# Minibinder mutations against an aminoglycoside phosphotransferase

The target is an aminoglycoside phosphotransferase from Actinomycetes.

Target sequence: MGIIDWDFARPAPRLHDVAYALEYVAPFRDDAECLRWLRYPAPPDRRARVEDFRSACGLDSTVGLVDAVIARQQDNADLVRRLAEQGVEPQATWAADGLLSELGNRIDWSKSHRHLVE

Starting binder sequence: SKREIFEEAKPIAREALQLLRENGYNNDKLYSLAIRLFVYLIRIRNGDSDSEEAEELIEEAEEAIEEYEDSEDYDSDVIELLRELISYIEELNQ

Here is the predicted structure of the unmutated complex.
């Protein structure tokens, strides 16, 4: 990490925290998982949930929030991969059980479904 | 450890928010506060905490929980999860 990284990334640390929470609970995953696990009669309205987080957290806009979610997903997948390669638990077991493929699918879903979250 | 507490609290917050969303949006105050509680938990993990802010947030959340508990259609599982989340946040603030 460089000594001026925060100068090149305009989002406040607060945006980063909101993005982490939003990814986890919106959720940023396909509709089949939502219907199966959340038992919705229809796919969740993710734009409404993004707005809910914006409003609850006092943000002026949702600009950059979806990008921050995708960045967090990528960082997390990279971290899990590195720790699993080093044999660190629980990440090594999670990777052996397919977590890296699942995380990759979530990143791909987020990138291809911006129209549902923006 | 703080990391262990955070990992235990995270799915609790998700489940509470999921239940609030699925069981009724008629309690927007409690839902909004649950979002704020979870985001605050993430802030603690990232070293961006403020004890005065935490006390105010927890007080607001406890008032909203009491209002929800007084409703005809409250879900006791939601209340238990939110109180547990608050307890984790209080532990992390020490």
């Amino acid at each position: 990490m460089g000594i001026i990284d925060w100068d090149f990334a305009r989002p406040a640390p607060r945006l980063h925290d909101v993005a982490y929470a939003l990814e986890y609970v919106a959720p940023f995953r396909d509709d089949a998982e939502c219907l199966r696990w959340l038992r919705y009669p229809a796919p969740p309205d993710r734009r409404a949930r993004v707005e809910d987080f914006r409003s609850a957290c006092g943000l002026d806009s949702t600009v950059g929030l979806v990008d921050a979610v995708i960045a967090r997903q990528q960082d997390n997948a990279d971290l899990v991969r590195r720790l699993a390669e080093q044999g660190v638990e629980p990440q090594a077991t999670w990777a052996a059980d397919g977590l890296l493929s699942e995380l990759g699918n979530r990143i791909d879903w987020s990138k291809s479904h911006r129209h549902l979250v923006e | 450890s703080k990391r262990e507490i955070f990992e235990e609290a995270k799915p609790i917050a998700r489940e509470a928010l999921q239940l609030l969303r699925e069981n009724g949006y008629n309690n927007d105050k409690l839902y909004s506060l649950a979002i704020r509680l979870f985001v605050y938990l993430i802030r603690i993990r990232n070293g961006d905490s403020d004890s005065e802010e935490a006390e105010e947030l927890i007080e607001e959340a406890e008032e909203a929980i009491e209002e929800y508990e007084d409703s005809e259609d409250y879900d006791s599982d939601v209340i238990e999860l939110l109180r547990e989340l608050i307890s984790y946040i209080e532990e992390l603030n020490q």

All structures and outcomes below are computed predictions, not laboratory measurements.

## K10->R, F38->L and R45->Y

With K10->R, F38->L and R45->Y in the binder, predicted binding worsens sharply. In the parent sequence, K10 on helix 1 hydrogen-bonds to target Y20, F38 on helix 2 lies against target A21, Y24 and V25, and R45 has no consistent partner. The mutant cannot be placed reliably. Losing the F38 ring may matter, but no mutation is isolated.

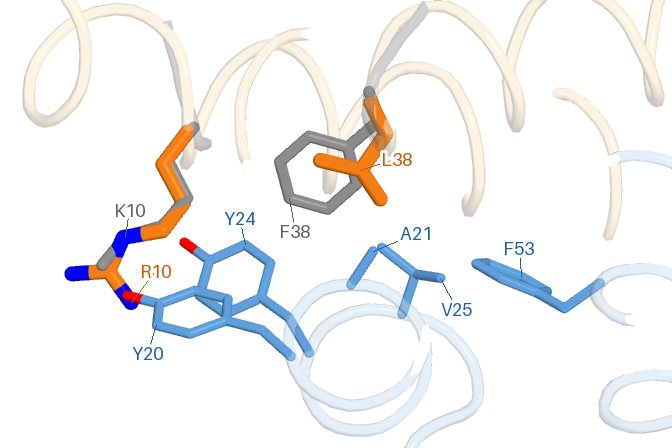
K10->R and F38->L overlaid on the parent pose near target Y20, A21, Y24 and V25, with old side chains gray, new ones orange and target residues blue. Throughout, dashed lines are the polar contacts of just the one model drawn; only those that persist from model to model count as bonds in the text.

## I42->R

Next to the parent sequence, the I42->R mutant is predicted to bind far worse. Binder I42, on helix 2, touches target D17, Y20 and A21. Arginine forms a salt bridge with D17, but loses A21 and approaches the like charge of target R72. The site appears to prefer a compact nonpolar group to a long charged one.

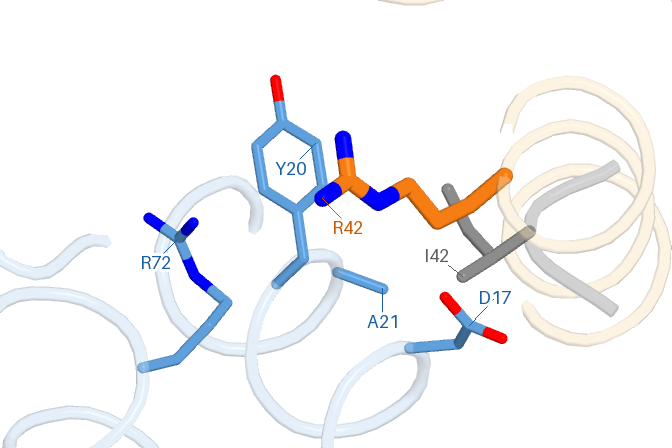
I42->R with target D17, Y20, A21 and R72.

## I35->G, V39->S and R45->K

The complex with I35->G, V39->S and R45->K is predicted to be much weaker than the parent's. On binder helix 2, I35 covers target D52, F53 and A56, while V39 meets target D17, V18 and C57. No dependable binding arrangement emerges for the mutant. Removing two nonpolar side chains and adding a helix-destabilizing glycine are plausible, unseparated causes.

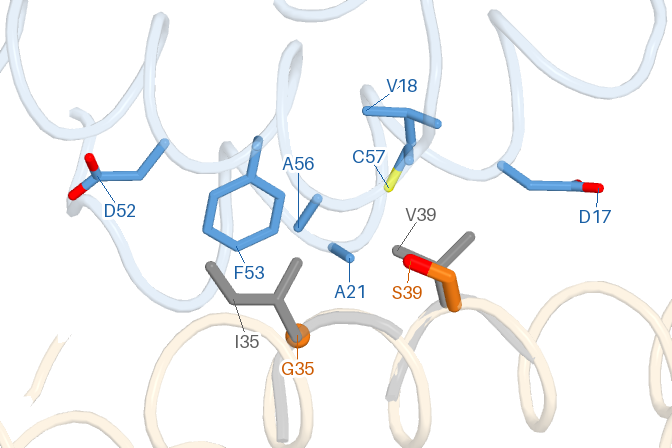
V39->S and I35->G overlaid on the parent pose near target D17, V18, F53, A56 and C57.

## N46->S

Predicted binding drops steeply with N46->S. Binder N46, at the end of helix 2, hydrogen-bonds to target D17, whereas the shorter serine only grazes it. Binder V39 also loses target V18. The reach of the asparagine amide seems important for engaging this carboxylate.

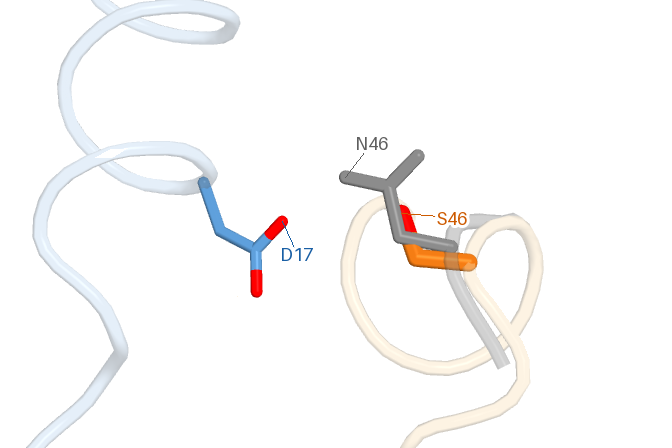
N46->S beside target D17, with the parent binder overlaid on the mutant pose.

## I35->M

Relative to the parent sequence, the I35->M mutant is expected to bind much less well. Isoleucine sits against target D52, F53 and A56, but with methionine the binder's placement becomes uncertain. Both residues are nonpolar, so the likely problem is shape: a longer side chain may not fit here.

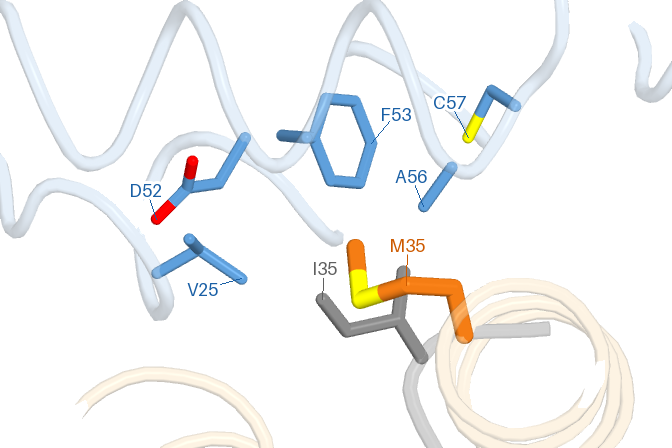
I35->M with target V25, D52, F53, A56 and C57.

## E22->I

The E22->I complex is modelled as far less tight than the parent's. Binder E22, on helix 1, rests against target loop residue Y40, and isoleucine touches P41 instead. Binder L17, I35 and V39 lose their respective contacts with target V25, D52 and V18, suggesting a shift that one new nonpolar contact does not offset.

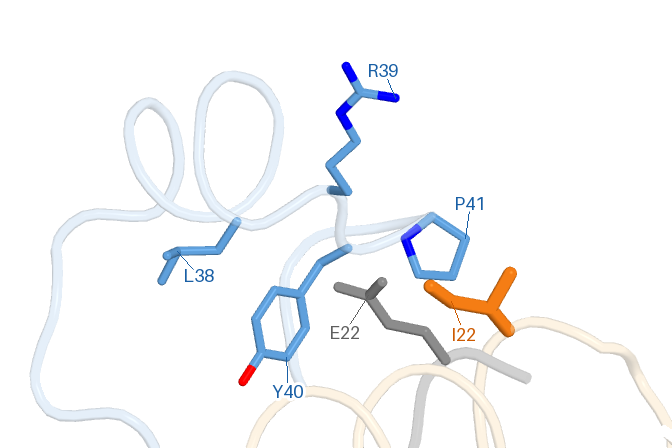
E22->I with target L38, R39, Y40 and P41.

## R14->Q, Q18->L and R21->S

With R14->Q, Q18->L and R21->S on binder helix 1, computed binding worsens greatly. Q14 keeps the contact with target Y24, and L18 reaches target R39 and Y40. S21 exchanges the salt bridge to target D52 for a hydrogen bond to target R49, and binder L17, I35 and V39 each lose a contact. The missing salt bridge is one possible cause among these changes.

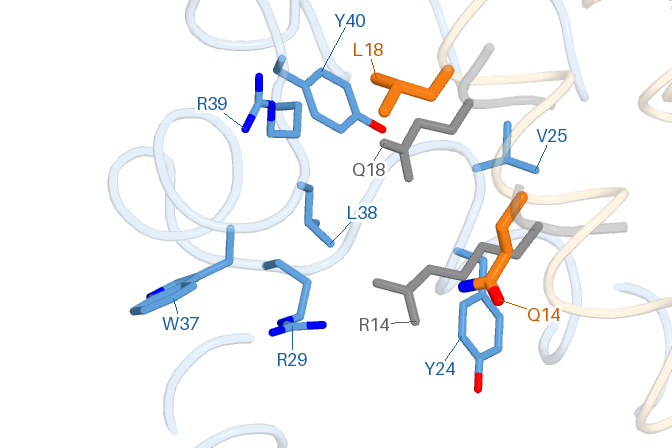
Q18->L and R14->Q with target Y24, V25, L38, R39 and Y40.

## K10->Q

The K10->Q mutant is predicted to bind about as well as the parent sequence, which is retained. Glutamine stays against target Y24 but gives up the lysine's contact and hydrogen bond with target Y20. Neither that bond nor the positive charge appears essential.

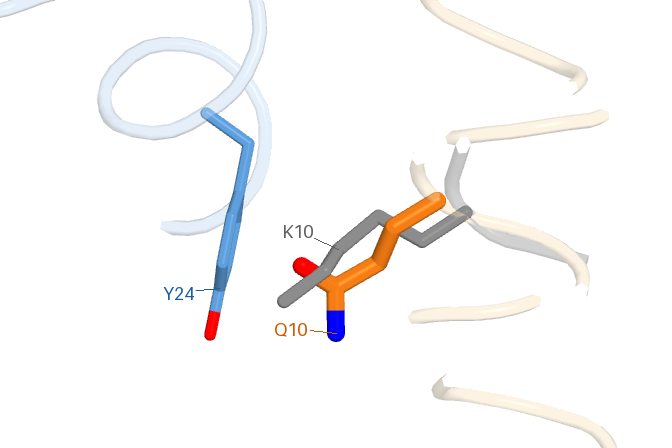
K10->Q beside target Y24, with the parent binder overlaid on the mutant pose.

## R14->H, R21->K and E22->I

The complex carrying R14->H, R21->K and E22->I is predicted to be far weaker than the parent's. Binder H14 only brushes target Y24, K21 preserves the salt bridge to target D52, and I22 touches target Y40 and P41. Binder Q18 gains a hydrogen bond to Y40, but L17, I35 and V39 again lose contacts. E22->I is damaging alone and may account for much of this result.

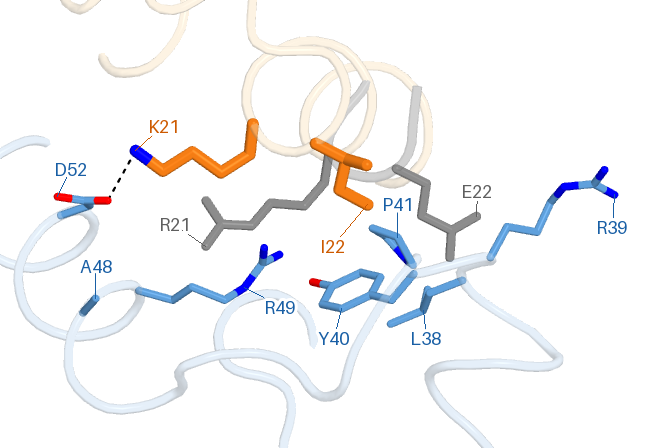
E22->I and R21->K with target Y40, P41, R49 and D52.

## I42->V

Predicted binding improves with I42->V, and this mutant becomes the parent sequence. Valine, one carbon smaller, keeps target D17 and Y20 while releasing A21. The contacts do not explain the gain, although it agrees with a preference for compact nonpolar groups here.

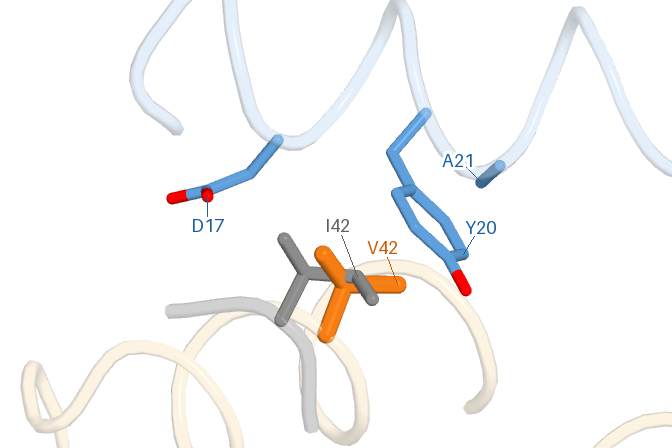
I42->V with target D17, Y20 and A21.

## K10->R

Compared with the new parent sequence, the K10->R mutant is expected to bind about equally well and is not adopted. Arginine reproduces the lysine's hydrogen bond to target Y20 and its contacts with Y20 and Y24. This tolerance suggests that the first mutant's loss arises from its other mutations.

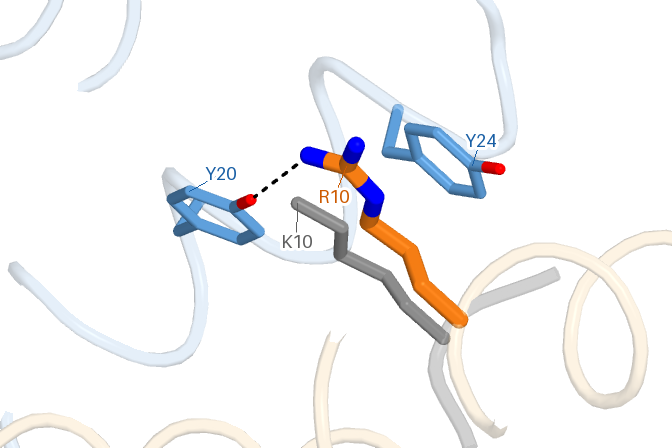
K10->R with target Y20 and Y24.

## K10->F, Y31->R and I35->F

The K10->F, Y31->R and I35->F complex is modelled as much weaker than the parent's. In the parent, binder K10 hydrogen-bonds to target Y20, Y31 on helix 2 hydrogen-bonds to target D52, and I35 lies over target F53 and A56. The mutant's position is too uncertain to assign contacts. Crowding by F35 would match the methionine result, but the other mutations may contribute.

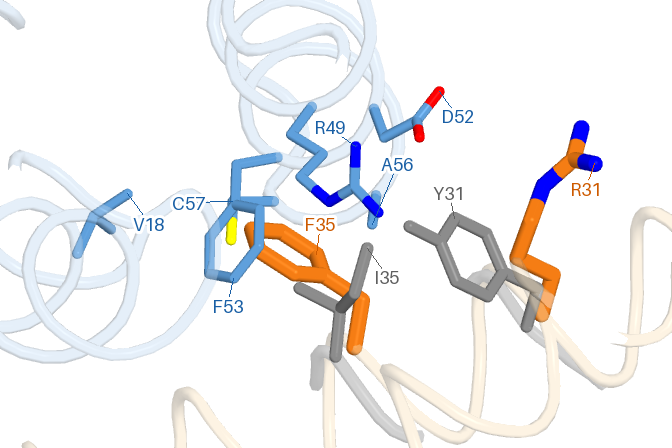
I35->F and Y31->R overlaid on the parent pose near target R49, D52, F53 and A56.

## R14->L

Predicted binding holds steady with R14->L, and the parent sequence stays. Binder R14 hydrogen-bonds to target Y24 and touches target L38, whereas leucine keeps only a nonpolar contact with Y24. Binder Y31 also loses its hydrogen bond to target D52. A hydrocarbon side chain against the Y24 ring appears sufficient at position 14.

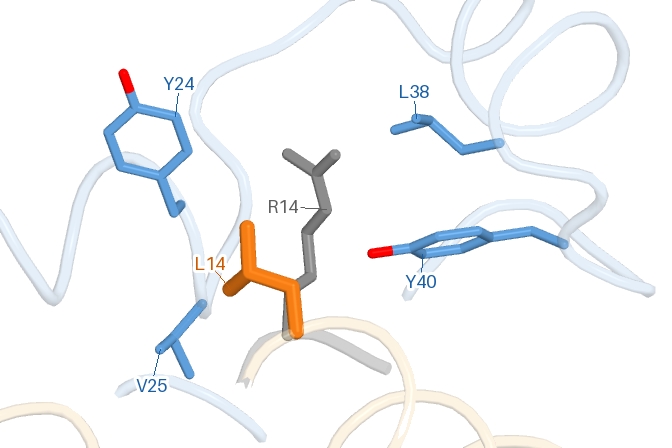
R14->L with target Y24, V25, L38 and Y40.

## R14->I, I35->A and V42->I

The mutant with R14->I, I35->A and V42->I is predicted to bind better than the parent sequence and replaces it. Binder I14 rests on target Y24 without a hydrogen bond. A35 keeps target F53 and A56 but leaves D52, and the restored I42 regains target A21.

Elsewhere, binder L17 moves from target V25 to F53, binder N26 gains a hydrogen bond to D52, and binder K10 switches its hydrogen bond from target Y20 to Y24. A small residue at 35 may let the helices settle differently around F53, though no single mutation can be credited.

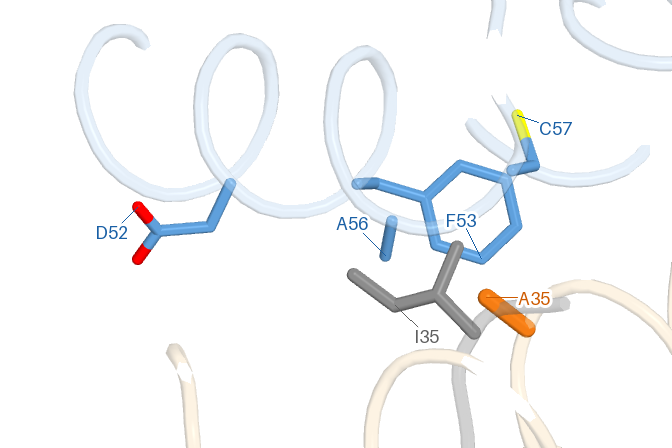
I35->A with target D52, F53, A56 and C57.

## R36->V

The R36->V complex is computed to be about as tight as the parent's, so the mutation is not kept. Binder R36, on helix 2, touches target C57 and the like-charged target R10. Valine only skims these residues and target W6 and A56. Reduced repulsion may balance the lost contact.

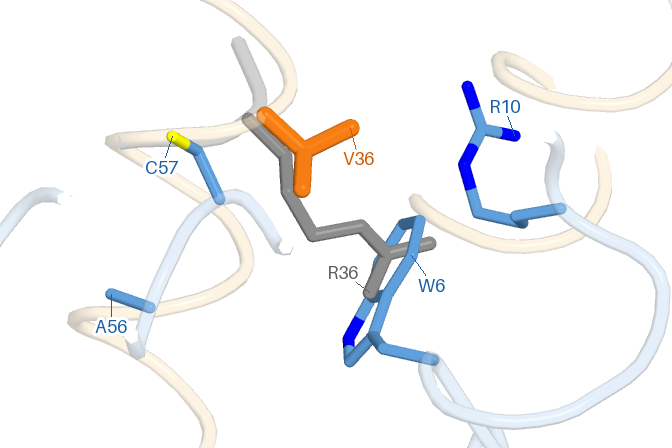
R36->V with target W6, R10, A56 and C57.

## F6->H, A35->M and I42->V

With F6->H, A35->M and I42->V, predicted binding worsens markedly. On binder helix 1, H6 retains little of the phenylalanine's contact with target Y20, while V42 on helix 2 again releases target A21. M35 adds target V25 to F53 and A56, but binder F38 loses F53. Methionine again accompanies a large loss, possibly by displacing F38, although its effect is not separated here.

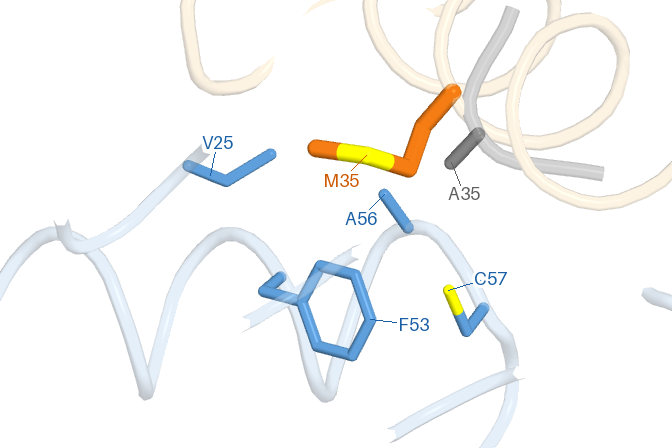
A35->M with target V25, F53, A56 and C57.

## K10->Q, E22->K and F38->N

Next to the parent sequence, the K10->Q, E22->K and F38->N mutant is expected to bind far worse. Binder Q10 touches target Y24 without the hydrogen bond, and K22 loses the glutamate's faint contact with target P41. N38 keeps target F53 but loses A21 and V25, while binder F6 leaves target Y20. Since K10->Q is neutral in an earlier background, a small polar group replacing the F38 ring is a likely but unproven cause.

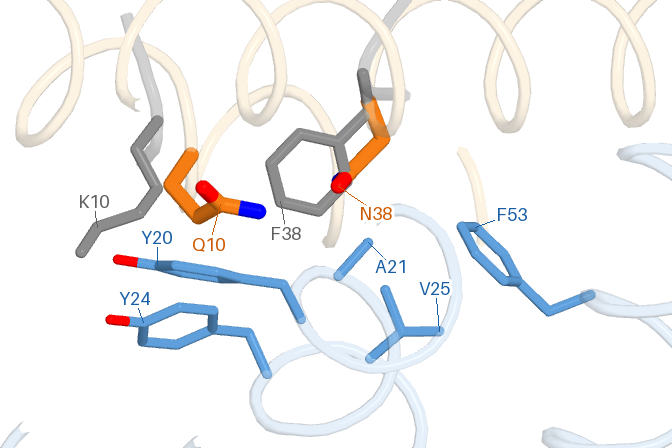
F38->N and K10->Q with target Y20, A21, Y24, V25 and F53.

## What the predictions favor for this target

The best design is the R14->I, I35->A and V42->I mutant, which differs from the start only by R14->I and I35->A. It is predicted to bind far better than the start, with a confidently modelled interface.

Final binder sequence: SKREIFEEAKPIAIEALQLLRENGYNNDKLYSLAARLFVYLIRIRNGDSDSEEAEELIEEAEEAIEEYEDSEDYDSDVIELLRELISYIEELNQ

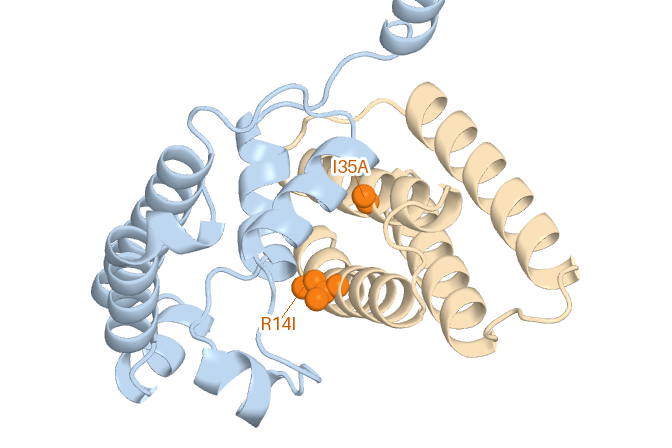
The final complex, with the target pale blue, the binder pale orange and side chains that differ from the start as orange spheres.

The predictions favor a nonpolar center, with binder L17, A35, F38 and V39 around target F53 and F38 also covering target A21 and V25. Position 35 fares best as alanine, and every mutant with methionine, phenylalanine or glycine there fares poorly. Position 42 suits valine or isoleucine against target D17 and Y20. The case for retaining F6, F38 and V39 rests only on combined mutations.

Around this center, the favored design keeps binder N46 hydrogen-bonded to target D17, and binder R21 and N26 paired with target D52. Beside target Y24, position 10 tolerates lysine, arginine or glutamine, and position 14 accepts arginine, leucine or isoleucine. Position 36 accepts arginine or valine. The clearest changes to avoid, each predicted to be damaging alone, are methionine at 35, arginine at 42, serine at 46 and isoleucine at 22.